Mutating a nanobody against radial spoke head 14 homolog

The target was radial spoke head 14 homolog from a percomorph fish, and the sequence used may cover only one domain of the protein.

Target: PEHPQNQREDSYLILMDPNRAPVAFGRRAVPQLFEQLQVQDPAHKVRALTSLCDLVHDPERLYQTVTGGFLEQLQVQLQDEDDAVRSKTCELLHLVMNHSIGR

Starting nanobody: QVQLQESGGGTVQPGGSLKLSCSAAPEDTEFLRGMGWFRQAPGQEREFVAGIYLDTGNTYYADSVKGRFTISRDNAMNAVYLQMNSVKAEDTAVYYCAALRLYLQISRPKNYAYWGQGTQVTVSS

In silico complex, binder last:
């Protein structure tokens, strides 16, 4: 996928990938995706988690996820009744842990 | 430990309006993810009325109150309000404020870590 350094605008309104959820601008991006995990069906949850996986490659978004208490939230998602949600949650957690500890 | 204080309950005529408030210490609100209002009438289960996720500002309402009740918060996030308009007899209940520590489904009472003591709303006819 296209990933220019001005991706902020590309991520917000023109995300047409059916495997990903739309991403809000700025500080609301991460919280809104976590909120969607609580109000959407399993397919939508997987798309939100996939977008989170993309976001945590950005150091600023990774920092927001770690310092904002969202790691505890991911433990909740590991208990989701849907297998795909649990699997994508594990993938996200793996990404966060690898980036956070400098691996 | 978060302490939630409700206020604003009382008696109101059918068709009237009432505003409930729920406050917490400012340092407590920094780690909360959401706040909600629930109500319980005698002999009934506690039911969801309205909720707001604090980071996003998104609001949610039970079908029975949509269009009549509005949940809001102040700019400092120290208080959450429930504006009750066009009240009906069936709105008579004890109203509870509650707070989420995690992003969990906003309509489920079991998801809320902190609860106020409740404030009585009576719609007299």

The site was a mostly helical surface, taking in target residues R28 to Q40 on one side and G68 to E81 on the other. The nanobody approached it mainly through its CDR2 and CDR3 loops, and its residues are numbered sequentially here, not by an antibody scheme. Every structure and outcome below was computed, and none was measured.

1. The first round combined Y60M in CDR2 with L102A and L104T in CDR3, and the binder was predicted to underperform the starting design. Y60 had hydrogen-bonded to target E35 and lain against V39, while the leucines had touched target E72 and V76. Methionine lacks the hydroxyl, and alanine and threonine offer less nonpolar surface. The variant could not be placed reliably, and no single mutation could be blamed.

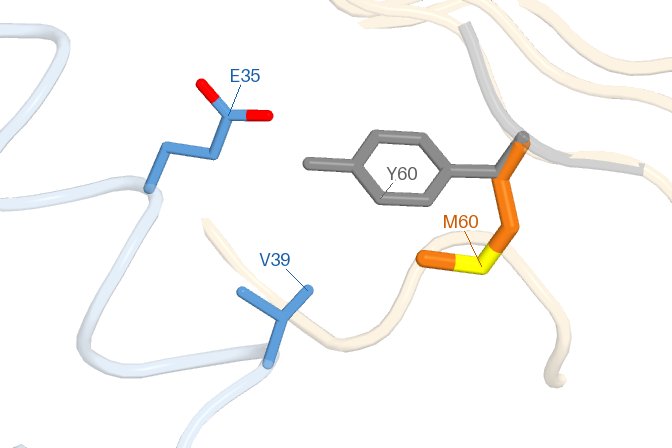
Y60M overlaid on the earlier pose near target E35 and V39, with the old side chain gray, the new one orange and target residues blue. Throughout, dashed lines are the polar contacts of just the one model drawn; the text follows the consensus of the predictions, so the two can differ.

2. The predicted affinity conferred by Y53V trailed that of the starting design. This CDR2 tyrosine had rested against target E35, and the variant had no dependable pose. A short, branched valine may have been a poor substitute for the flat ring in this arrangement of the loop.

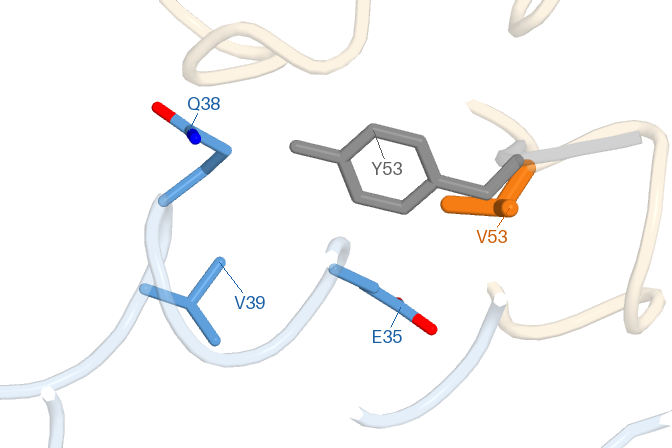
Y53V overlaid on the earlier pose, with target E35, Q38 and V39.

3. For Y53H, the computed call was no real difference. Histidine kept a ring against target E35 and added a hydrogen bond to it. Elsewhere, gains such as a bond from binder Q105 to target Q40 came with losses at target P31, V39 and Q38. These may have cancelled out, and the starting design stayed.

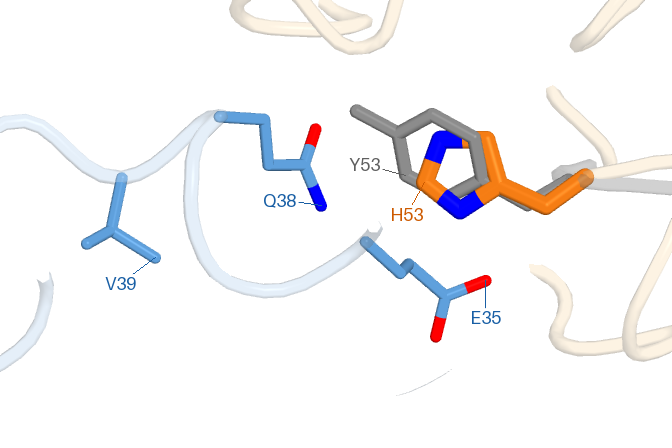
Y53H beside target E35, Q38 and V39.

4. The L102F variant came next, and its modelled binding was weaker than that of the starting design. The CDR3 leucine had leaned on target E72. Phenylalanine is bulkier and more rigid, but without a trustworthy pose the contacts could not explain the result.

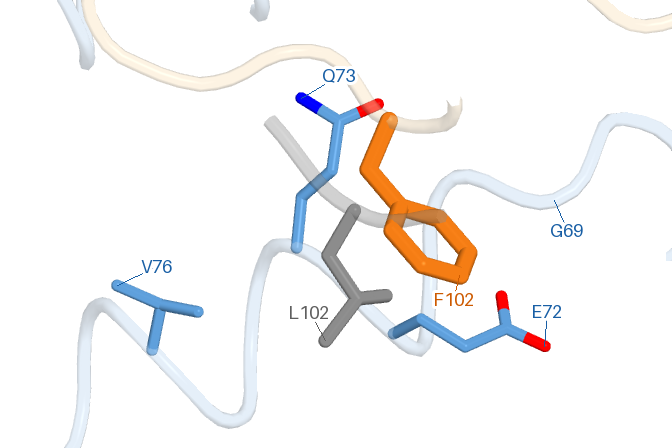
L102F near target G69, E72, Q73 and V76.

5. With Y53L, D55N, N58L and R101E, the binder was predicted to grip the target less well, and its placement was uncertain. Y53 and D55 had touched target E35 and P31. Leucine could not repeat the hydrogen bond from N58 to E35, and R101E put an acid where arginine had formed a salt bridge with target E72. Charge repulsion was one plausible cost among several.

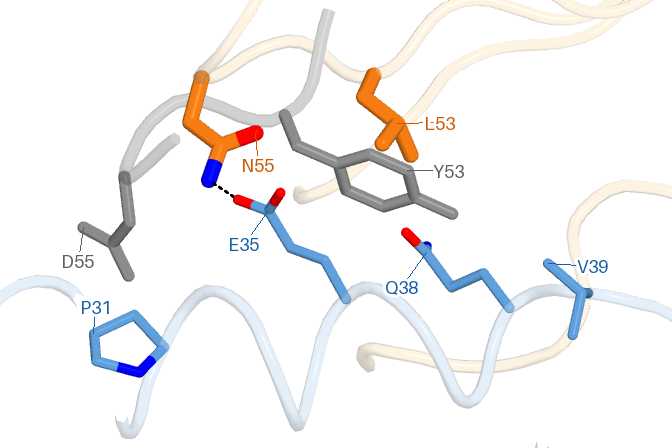
Y53L and D55N with target P31, E35, Q38 and V39.

6. Carrying N58L, L102G and L104T, the binder was expected to fall short of the starting design. The mutations removed a hydrogen-bonding partner for target E35 and trimmed the side chains that had met E72 and V76. No reliable pose emerged, and their separate effects remained unknown.

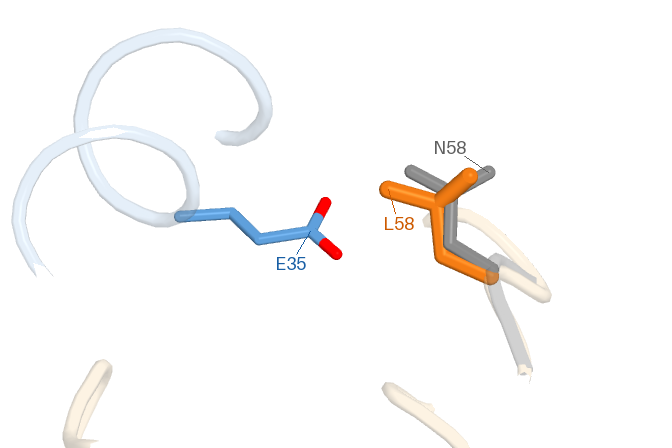
N58L overlaid on the earlier pose, next to target E35.

7. The predicted affinity conferred by D55K exceeded that of the starting design, making this the best design so far. The CDR2 lysine still touched target P31, and its backbone now hydrogen-bonded to R28. Since R28 is itself positive, attraction to it was an unlikely reason. The longer side chain may instead have let the loop settle more favorably.

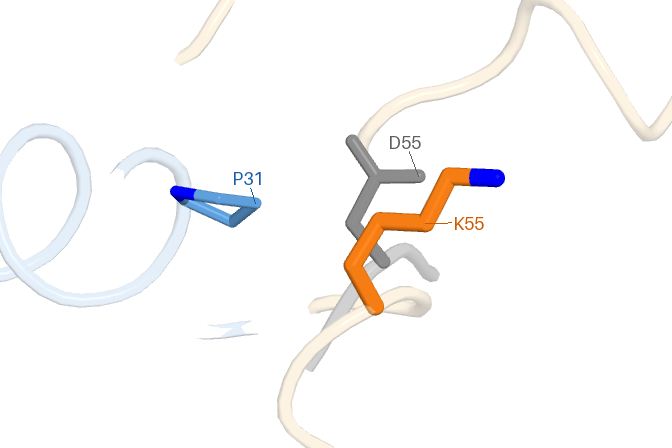
D55K beside target P31.

8. For Y53R, Y60R, R101W and L104N together, the computed call was far worse than the best design so far. Arginines replaced the tyrosines that had met target E35, tryptophan could not form the salt bridge with E72, and a polar asparagine replaced the leucine against V76. The binder could not be positioned with confidence, so adding positive charge near E35 had not been enough to offset the other changes.

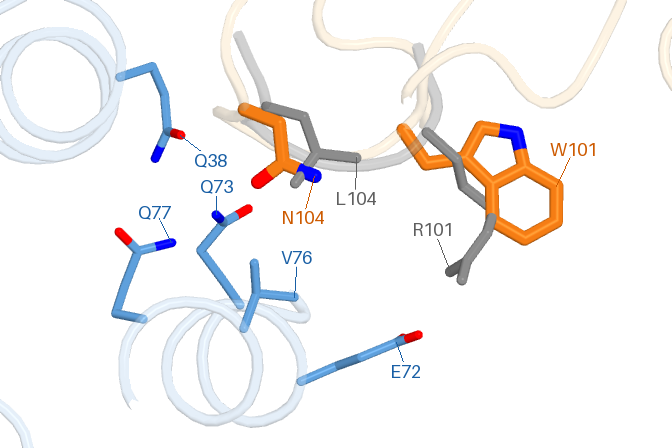
R101W and L104N overlaid on the earlier pose, with target Q38, E72, Q73, V76 and Q77.

9. Y53W was then assessed, and its modelled binding was stronger than that of the best design so far, so it was kept alongside D55K. The broader ring covered target Q38 as well as E35, which probably helped. Binder Y60 left E35 and V39 to hydrogen-bond with Q38, while the Y103 backbone lost its bond to that residue. Binder L102 also reached target Q73, and Q105 bonded to Q40.

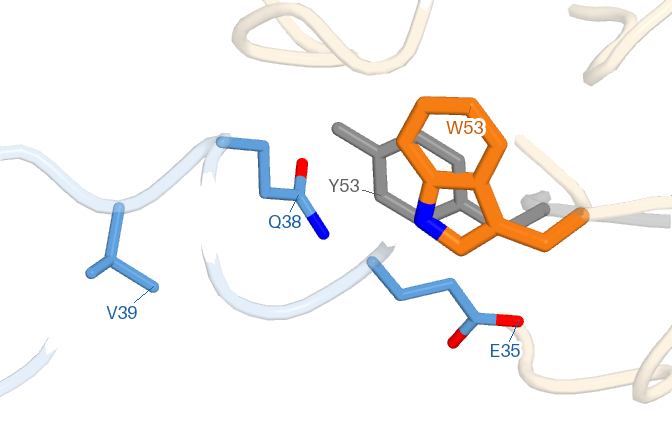
Y53W with target E35, Q38 and V39.

10. With W53G, K55F and N58S, the binder was predicted to grip the target better, and all three mutations were carried forward. The pose shifted. G53 only grazed target E35 and Q38, and S58 lacked the hydrogen bonds N58 had made to Q32 and E35. F55, however, spread across target R28, P31 and Q32, and the backbone of binder L54, F55 and T56 bonded to E35. The backbone of R33 in CDR1 gained a bond to target Q38. Smaller side chains may have let CDR2 draw closer, though no mutation was tested alone.

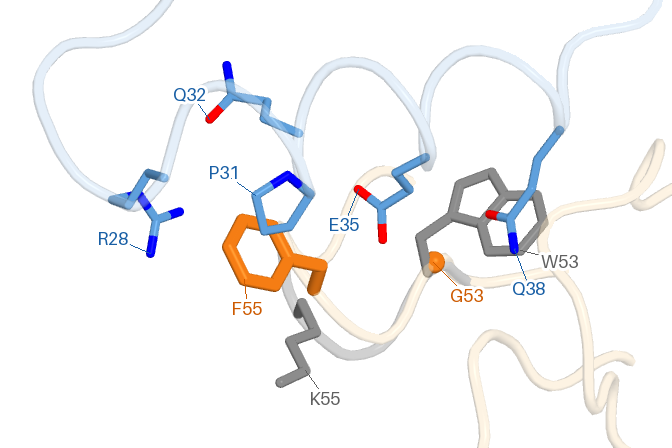
K55F and W53G, with the old binder overlaid on the new pose, beside target R28, P31, Q32, E35 and Q38.

11. With L102P included, the binder was expected to underperform the best design so far by a wide margin. Leucine had by now covered target E72, Q73 and V76, whereas proline merely brushed Q38 and Q73. The salt bridge from binder R101 to E72 disappeared, as did the contact of L100 with Q38. Proline restricts the backbone and may have distorted this stretch of CDR3.

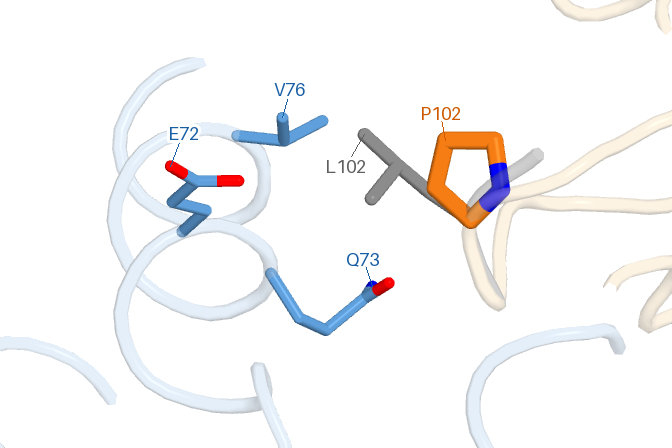
L102P near target E72, Q73 and V76.

12. The predicted affinity conferred by T56R fell far below that of the best design so far. Arginine kept the contacts with target Q32 and E35 and the backbone bond to E35. It lost the threonine's side-chain hydrogen bond to E35, however, and formed no salt bridge in return. Binder L100 also left target Q38. A short hydroxyl-bearing side chain apparently suited this spot better than a long positive one.

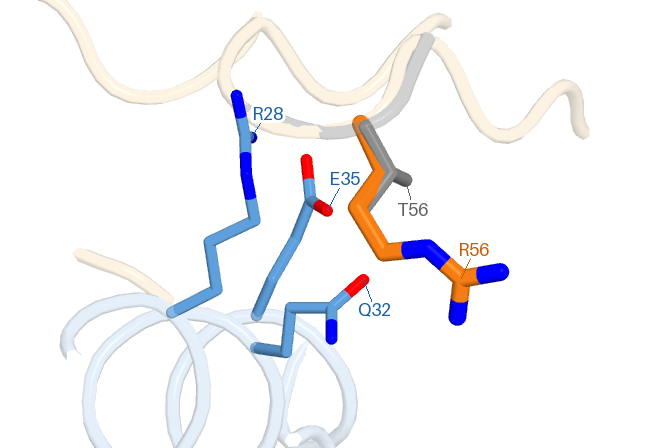
T56R with target R28, Q32 and E35.

13. For R33S, G53R, F55L and Y103R, the computed call was far worse, with no dependable pose. The backbone of R33 had bonded to target Q38, the F55 ring had covered R28, P31 and Q32, and Y103 had lain against F34, E35, Q38 and F70. All three loops changed at once, leaving the cause unresolved.

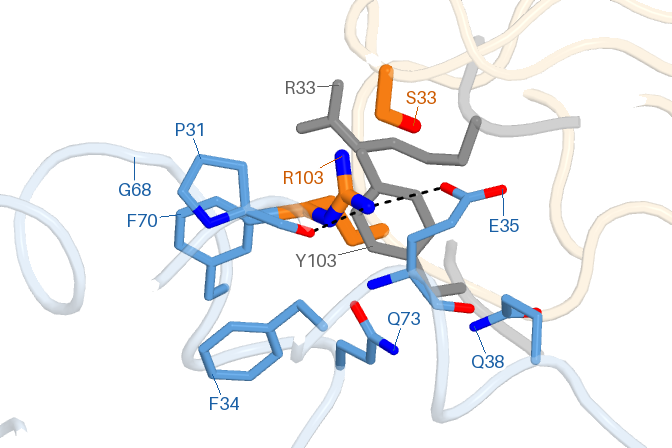
Y103R and R33S with target P31, F34, E35, Q38, G68, F70 and Q73.

14. The F55E variant had modelled binding on par with that of the best design so far, and phenylalanine was retained. Glutamate still lay against target P31 and Q32 and kept the backbone bond to E35, while adding a salt bridge and a backbone bond to R28. Pairing charges thus seemed to serve about as well as covering this patch with a ring.

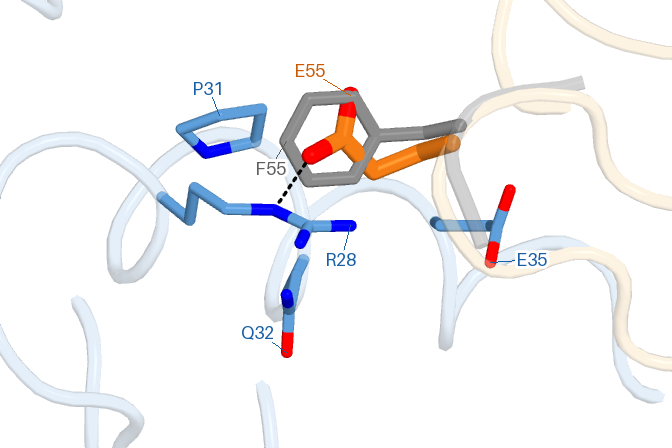
F55E beside target R28, P31, Q32 and E35.

15. With G53R alone, the binder was predicted to grip the target far less well and could not be placed reliably. Glycine had made little contact with target E35 and Q38. Although tryptophan had fitted here earlier, the shifted pose may have left too little room for arginine. This mutation could have been sufficient to account for round 13.

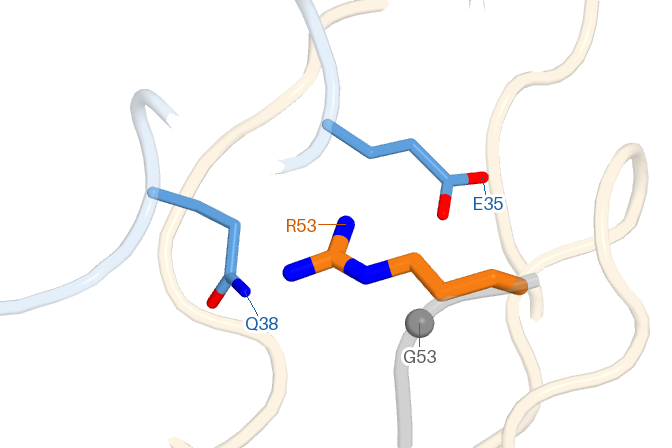
G53R near target E35 and Q38.

16. Carrying R101S, L102I and Q105D, the binder was expected to lag far behind the best design so far. Serine gave up the salt bridge with target E72. Isoleucine kept the leucine's contacts, and D105 touched target V39 as well as Q40. Elsewhere, binder R33 and L100 lost hold of target Q38, and Y60 left V39. Any of these losses might have contributed.

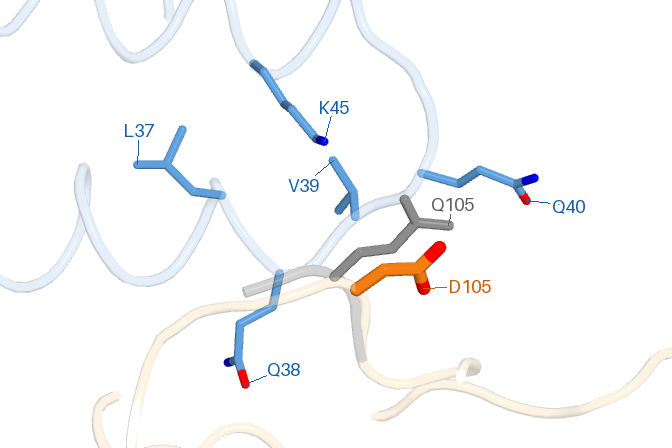
Q105D with target L37, Q38, V39, Q40 and K45.

17. The predicted affinity conferred by Y60F, R101K, L102Y and Y103N exceeded that of the best design so far, and all four were kept. F60 still touched target V39. K101 made no lasting contact, so the salt bridge with target E72 was dispensable in this combination. Y102 hydrogen-bonded to E72 instead and still covered Q73 and V76, helped perhaps by a hydroxyl that the phenylalanine of round 4 had lacked. N103 gave up target F70 but hydrogen-bonded to Q38, and binder R33 regained a bond to the backbone of target G68, lost in round 10. The gain could be credited only to the set.

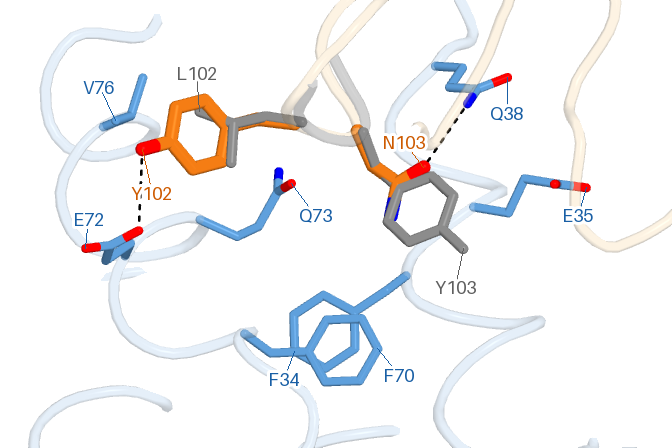
Y103N and L102Y with target F34, E35, Q38, F70, E72, Q73 and V76.

The round 17 design was the best overall, with a confidently modelled interface and predicted binding far better than at the start. It differed from the starting nanobody by Y53G, D55F, N58S, Y60F, R101K, L102Y and Y103N.

Final nanobody: QVQLQESGGGTVQPGGSLKLSCSAAPEDTEFLRGMGWFRQAPGQEREFVAGIGLFTGSTFYADSVKGRFTISRDNAMNAVYLQMNSVKAEDTAVYYCAALKYNLQISRPKNYAYWGQGTQVTVSS

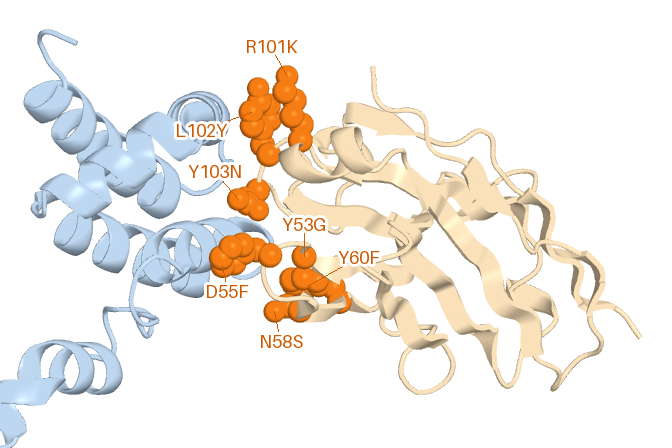
The final complex, with the target pale blue, the binder pale orange and side chains that differ from the start as orange spheres.

In CDR2, the predictions favored a loop that offered its backbone at positions 54 to 56 to target E35, supported by the hydroxyl of T56. Position 55 suited either a ring over target R28, P31 and Q32 or a glutamate paired with R28. Position 53 depended on context: a ring was favored in the early pose, while glycine accompanied the shifted one. At position 60, a ring lay against target V39.

In CDR3, the predictions favored a side chain at 102 that covered target E72, Q73 and V76, with tyrosine adding a hydrogen bond. The best design also had a hydrogen-bonding asparagine at 103, leucine at 104 against target V76, and R108 paired with target E81. Target Q38 was held by binder R33, L100, N103 and I106, and each variant noted as losing the L100 contact was predicted to bind far worse. The predictions argued against arginine at 53 or 56, valine at 53 in the early pose, and proline or a lone phenylalanine substitution at 102.